Q: What is the target, and where does the binder sit?

A: It is CheD, a probable bacterial chemoreceptor glutamine deamidase. A 75-residue minibinder pairs its first strand with the edge of a target sheet, amid hydrophobic and charged side chains. All structures and binding effects here come from computation, not measurement.

Q: The target sequence is: MSSETWGASADEAERRRWFDPTFKIMAVKVLPGEHYVSTAGQEMIVTVLGSCVAACVWDTRMRIGGMNHFMLPDSGSGGDVPVDKAMRFGNFAMEELINDVLRRGGRRDSLEIKVFGGGNVLPGMGGAGTGSAPIGDRNAIFVRQYLSEEGYRITAEDLGGPHPRRIHFFPRLGKVIRLFLKKDVERAVLNREMSYRSRLQTVQVEGEIELFD

The starting binder is: MKEKEIRAKIDLIELGEGSPETYNWEKDPELQKELDKYAKEHPEDLGKTVKVPVTLKDENGKEFPAEVTIRIILE

Predicted structure:
């Protein structure tokens, strides 16, 4: 048992990795702010997205891949984070995943990328004024722009809309299964995202994100 | 001397209404065959990405709709 589990239950910590009897495969969960790269041929990587985005990066030659899960820190009048620092946070999240795949034997010219999320699951709670783009749209716009500017090939995408998603990525095959989640699951997704968003805002208020310096 | 043929490369399966929470595509061997047939019937789309509506079955035989993003390739 851990003294710090008062912020996360033992069930949540143990759900990061499990054997899925339906798929007969080990599953690894990626939480907000994390990434994971699998080099084992018998894993799937799973995440749940509201307004956050996930990129699935796959090297077609080595048949290895990984997934991240992130959102941009709030910027503009409501968040006080300069737009350029929010963009650098997003760049870092993408670069960490891509560089990890490369370190494990991938090559930039063999990468295929799929992107998901950016849903509008925080209605009215955007709070940053009704004139601002919804947070999900800003995350989706960021990831598309990043990949286009860096010249990466996007082989599939499912961004936007009003529903949270569960994403199953199979690195051995480079395939994704996307499930829209039902209303009764939406509340848990919203709570997790609000907690993540708050952590990002706290770091911005106290200074720059020092992990990226 | 292996001859190339038109095939469907599956990129994304979007599960539709009524799907189970999990869908094991490896237990649906007819999906790849159906998509390969689609690809061979549309040689004009070689090199393109298309979305193909399909009907999938869960482990209990219950049918549900899905859309599959494929690339039509020569391999």
């Amino acid at each position: 048992m851990s003294s710090e589990t008062w912020g996360a239950s033992a069930d949540e910590a143990e759900r990061r990795r499990w054997f899925d009897p339906t798929f007969k495969i080990m599953a690894v969960k990626v939480l907000p702010g994390e990434h994971y790269v699998s080099t084992a041929g018998q894993e799937m990587i799973v995440t749940v997205l509201g307004s956050c985005v996930a990129a699935c990066v796959w090297d077609t030659r080595m048949r290895i891949g990984g997934m991240n899960h992130f959102m941009l820190p709030d910027s503009g009048s409501g968040g006080d984070v300069p737009v350029d620092k929010a963009m650098r946070f997003g760049n870092f999240a993408m670069e960490e995943l891509i560089n990890d795949v490369l370190r494990r034997g991938g090559r930039r010219d063999s990468l295929e990328i799929k992107v998901f999320g950016g849903g509008n699951v925080l209605p009215g709670m955007g709070g940053a004024g009704t004139g601002s783009a919804p947070i999900g749209d800003r995350n989706a716009i960021f990831v598309r722009q990043y990949l286009s500017e860096e010249g990466y090939r996007i082989t599939a995408e499912d961004l936007g809309g009003p529903h949270p998603r569960r994403i199953h990525f199979f690195p051995r095959l480079g395939k994704v299964i996307r499930l829209f989640l039902k209303k009764d699951v939406e509340r848990a997704v919203l709570n997790r995202e609000m907690s993540y968003r708050s952590r990002l805002q706290t770091v911005q208020v106290e200074g720059e994100i020092e992990l990226f310096d | 001397m292996k001859e190339k043929e038109i095939r469907a490369k599956i990129d994304l399966i979007e599960l539709g209404e009524g799907s189970p929470e999990t869908y094991n595509w490896e237990k649906d061997p007819e999906l790849q065959k159906e998509l390969d047939k689609y690809a061979k019937e549309h040689p004009e789309d070689l090199g393109k990405t298309v979305k193909v509506p399909v009907t999938l079955k869960d482990e209990n035989g219950k049918e549900f709709p899905a859309e599959v993003t494929i690339r039509i390739i020569l391999e």

Each trial alters the best design so far, the template. What do Gly16Pro and Asn24Thr do?

A: Together they are predicted to be advantageous, and this becomes the template. In the binder's loop, Pro16 grazes target Arg178 and Phe180, while Thr24 gives up asparagine's contacts with target Thr22 and Phe23. Elsewhere, binder Lys9 gains contacts with target Trp58 and Leu173. Proline may stiffen the loop, but neither change is tested alone.

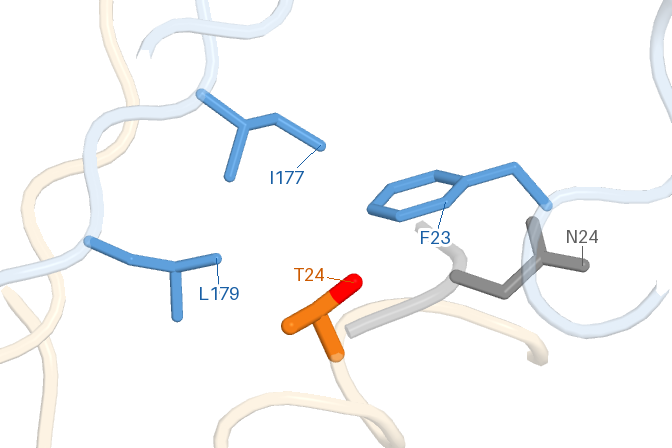
Asn24Thr near target Phe23, Ile177 and Leu179, with the old side chain gray, the new one orange and target residues blue. In every panel, a dashed line is a polar contact in that particular model; the text follows the consensus of the predictions, so the two can differ.

Q: What about Trp25Tyr with Glu67Lys?

A: They are predicted to be tolerated, without gain, so the template stays. Tryptophan lies against target Phe23, Phe170 and Ile177, whereas the smaller tyrosine only skims the surface. Binder position 67, in the third strand, has no lasting contact either way.

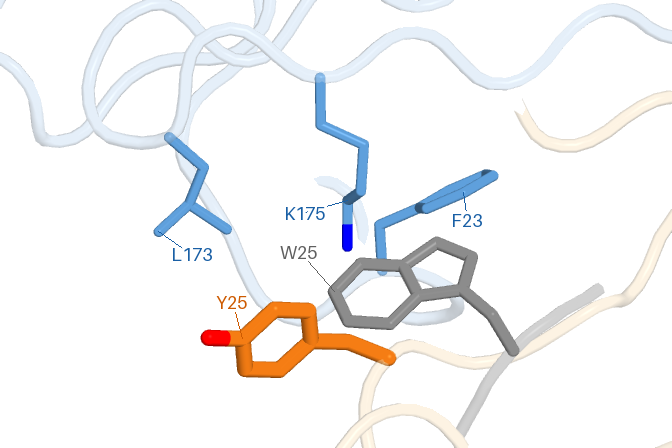
Trp25Tyr beside target Phe23, Leu173 and Lys175.

Q: And Trp25Tyr with Asp45Leu?

A: Predicted binding is about the same, and the template is kept. Tyr25 brushes target Lys175 and Ile177, and Leu45 makes no steady contact. Salt bridges to target Lys24 and Lys175 disappear, perhaps offset by new contacts with target Thr22 and Ile25.

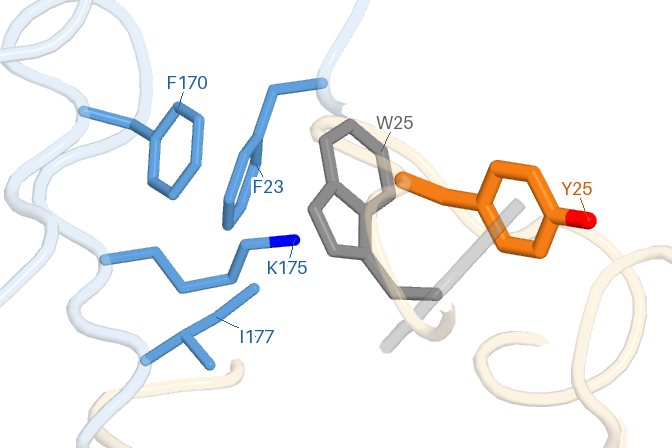
Trp25Tyr among target Phe23, Phe170, Lys175 and Ile177.

Q: How do Leu12Arg, Glu14Leu, Glu21Tyr and Thr22Arg fare?

A: This variant is expected to be a far weaker binder, and it cannot be placed reliably. In the template, Leu12 nestles against target Phe116, Ala156 and Val176, and Glu14 pairs with target Arg178. A charge in that hydrophobic patch is a plausible cause, though the other changes may contribute.

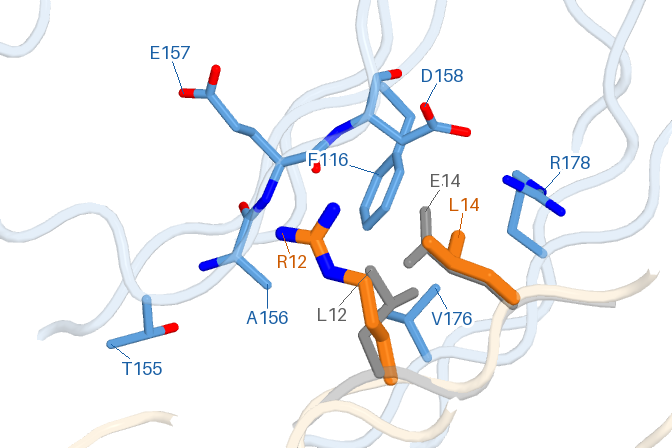
Leu12Arg and Glu14Leu laid onto the template's pose, near target Phe116, Ala156, Val176 and Arg178.

Q: What follows from Pro16Lys, Trp25Gln, Glu34Ile and Asp45Leu?

A: The set is predicted to be tolerated, leaving the template as it is. Lys16 grazes the same residues as proline, and binder positions 34 and 45 stay out of steady contact. Gln25 loses tryptophan's hydrophobic contacts, suggesting that a large ring is dispensable here.

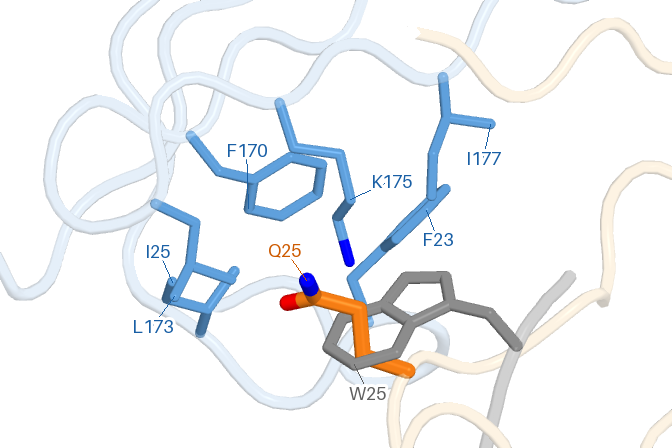
Trp25Gln near target Phe23, Phe170, Lys175 and Ile177.

Q: What of Trp25Tyr, Gln32Glu, Glu63Lys and Glu67Lys?

A: This design is expected to be a stronger binder and becomes the template. Tyr25 rests on target Phe23 and makes a backbone hydrogen bond to target Lys175. Binder Glu21 gains a salt bridge to target Arg166, and binder Tyr23 and Thr24 meet target Ile177 and His168, although bridges to target Lys24 and Lys175 go. Trp25Tyr with Glu67Lys is neutral, so Gln32Glu or Glu63Lys presumably matters, but neither has a contact that explains how.

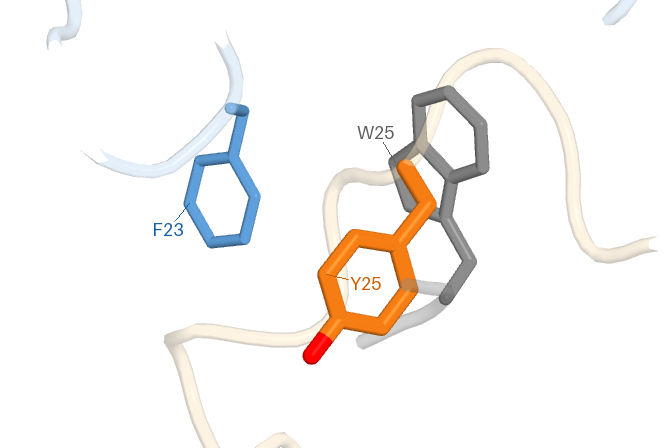
Trp25Tyr beside target Phe23.

Q: What happens with Glu21Asp and Glu26Arg?

A: They are predicted to be damaging. The shorter Asp21 loses hold of target Arg166 and Leu179. Arg26 keeps hydrogen bonds to target Gln42 and Lys175 but loses glutamate's salt bridge to target Arg172. Reduced reach and reversed charge may both count.

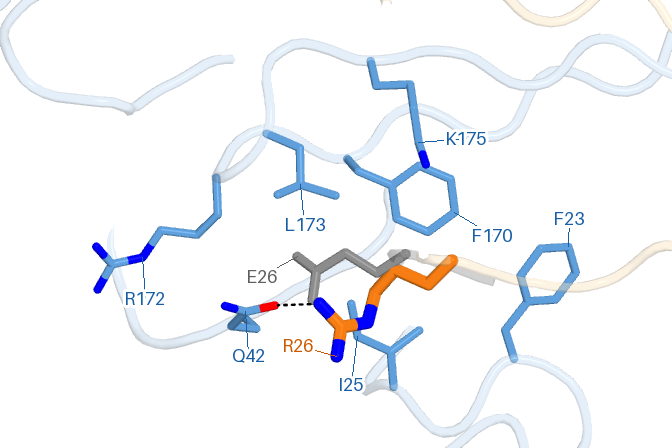
Glu26Arg among target Gln42, Phe170, Arg172 and Lys175.

Q: And Asp11Ile with Glu17Trp?

A: A much weaker binder is expected. Ile11 preserves strand pairing with target Val176 but cannot form aspartate's salt bridge to target Lys114. Trp17 engages target His163 and Phe180 more closely than glutamate does, and the binder shifts. Those added contacts apparently fail to cover the losses.

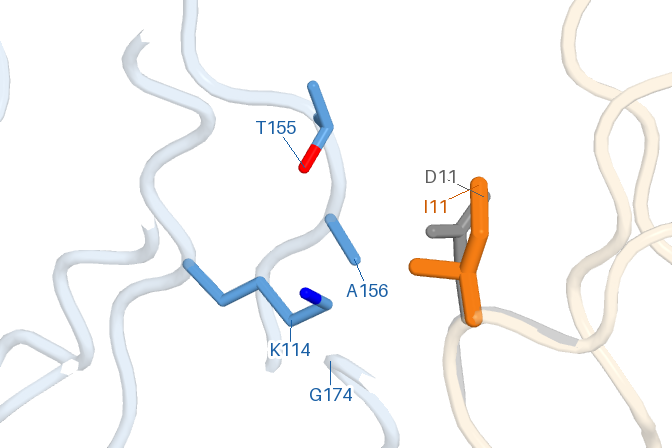
Asp11Ile near target Lys114, Thr155 and Ala156.

Q: How does the trial with Pro20Asn and Glu21Ser turn out?

A: It is predicted to be severely damaging. Asn20 loses proline's light touch on target Leu179. Ser21 still meets that leucine but drops the salt bridge and backbone hydrogen bond to target Arg166. Contacts further along the binder's loop also vanish, so proline may help shape it.

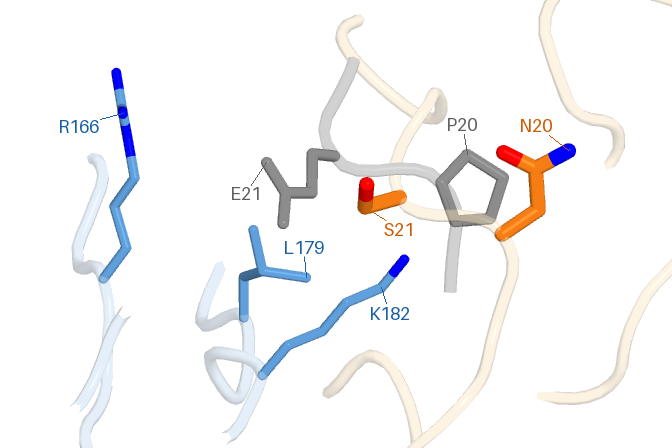
Pro20Asn and Glu21Ser near target Arg166, Leu179 and Lys182.

Q: What do Glu14Leu and Pro20Met do?

A: They are expected to give a weaker binder. Leu14 removes a negative charge near target Asp158, but also the salt bridge to target Arg178. Met20 settles against target Leu179, while binder Glu21 loses its backbone hydrogen bond. The added hydrophobic contact seems a poor exchange for these polar ones.

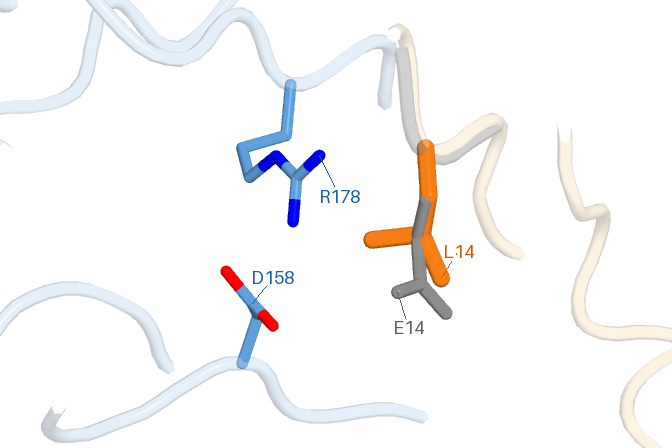
Glu14Leu beside target Asp158 and Arg178.

Q: What about Lys9Glu, Ile10Val, Glu14Met and Glu17Lys?

A: This combination is predicted to be very damaging. Glu9 loses lysine's contact with target Trp58 and its hydrogen bond to the backbone of target Leu173. Met14 touches target Arg178 without pairing charges. Val10 still meets target Lys175 and Lys17 reaches target His163, so binder positions 9 and 14 are the likelier causes.

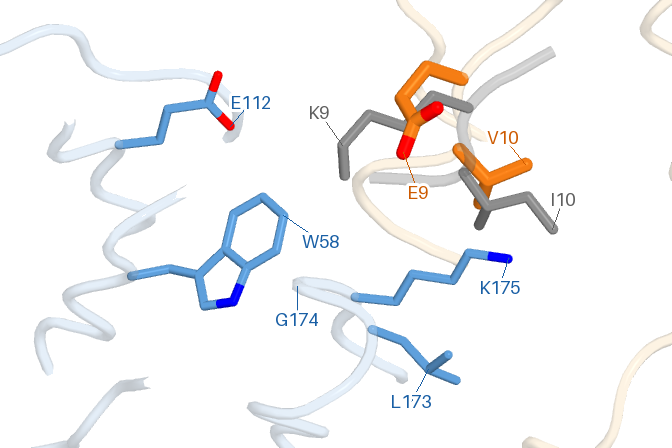
Lys9Glu and Ile10Val near target Trp58, Leu173 and Lys175.

Q: And Leu15Gly with Glu21Asp?

A: Weaker binding is expected. Gly15 keeps the backbone bonds to target Arg178 but has no side chain to cover target Ile177 and Leu179. Asp21 again lacks the salt bridge to target Arg166. Either loss could be responsible.

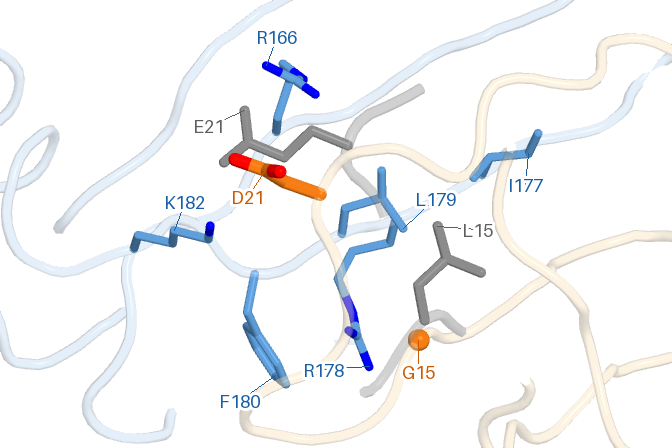
Leu15Gly and Glu21Asp near target Arg166, Ile177, Arg178 and Leu179.

Q: How do Leu12Ala, Leu15Ser, Glu21Leu and Thr22Val compare with the template?

A: They are predicted to be highly damaging, and no dependable bound arrangement emerges. Shrinking both leucines probably strips the strand of hydrophobic support, and Leu21 has no charge to offer target Arg166.

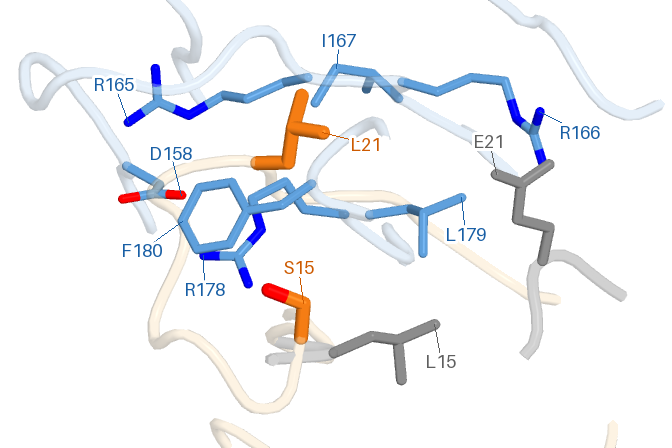
Leu15Ser and Glu21Leu laid onto the template's pose, near target Arg166, Arg178 and Leu179.

Q: What comes of Asp11Asn, Pro16Ala, Tyr23Phe and Arg71Gln?

A: The result is expected to be a far weaker binder. Asn11 and Gln71 trade salt bridges with target Lys114 and Glu112 for hydrogen bonds to target Thr155 and Arg153. Contacts at Ala16 and Phe23 differ little, but binder Glu21 lets go of target Arg166. Lost charge pairing may explain the drop, despite a new bridge from binder Lys9 to target Glu112.

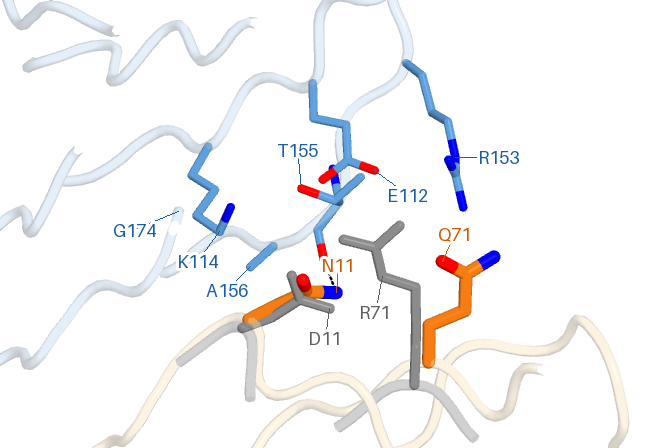
Asp11Asn and Arg71Gln near target Glu112, Lys114, Arg153 and Thr155.

Q: What about Ile13Leu, Pro16Ile, Tyr25His and Arg71Phe?

A: These are predicted to be strongly damaging. Leu13 reproduces isoleucine's contacts, Ile16 loses proline's faint ones, and His25 meets target Ile25 and Phe170 instead of Phe23 and Lys175. Phe71 forfeits the salt bridge to target Glu112, again suggesting a role for the arginine without isolating it.

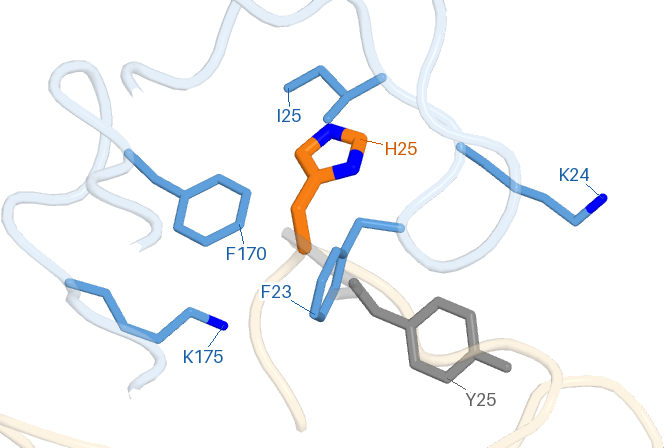
Tyr25His among target Phe23, Ile25, Phe170 and Lys175.

Q: And Asp11Glu with Leu15Glu?

A: Binding is expected to be much weaker. Glu11 retains the salt bridge to target Lys114, while Glu15 loses leucine's contact with target Ile177. The binder shifts, and its Glu21 loses its bonds to target Arg166. A charge on a hydrophobic surface is a likely cause, though the extra length of Glu11 may also matter.

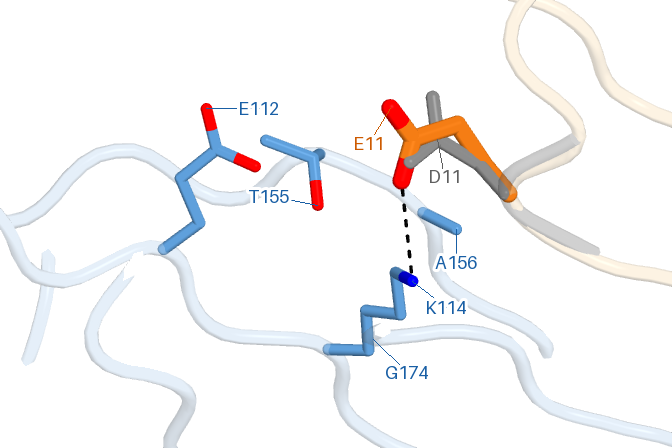
Asp11Glu near target Glu112, Lys114 and Thr155.

Q: Which design is best overall?

A: The one carrying Gly16Pro, Asn24Thr, Trp25Tyr, Gln32Glu, Glu63Lys and Glu67Lys. It is expected to be a far stronger binder than the start, and its interface is modelled with confidence.

Its sequence is: MKEKEIRAKIDLIELPEGSPETYTYEKDPELEKELDKYAKEHPEDLGKTVKVPVTLKDENGKKFPAKVTIRIILE

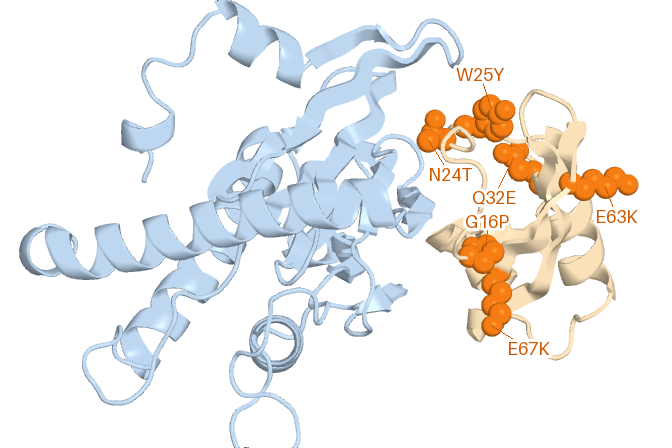
The final complex, with the target pale blue, the binder pale orange and side chains that differ from the start as orange spheres.

Q: What does this target want from a binder?

A: The predictions favor a strand whose backbone pairs with target Val176 and Arg178. It carries hydrophobic side chains: Leu12 for the patch around target Phe116, and Ile13 and Leu15 for the surface around target Ile177.

Around this core they favor matched charges, with binder Asp11, Glu14, Glu21, Glu26 and Arg71 facing target Lys114, Arg178, Arg166, Arg172 and Glu112 respectively, and binder Lys9 lying along target Trp58. Binder positions 16 and 25 appear more permissive.

They disfavor charging or shrinking the strand's leucines, shortening Glu21, and neutralizing or reversing the paired charges. Because the changes come in groups, each position's individual role remains an inference.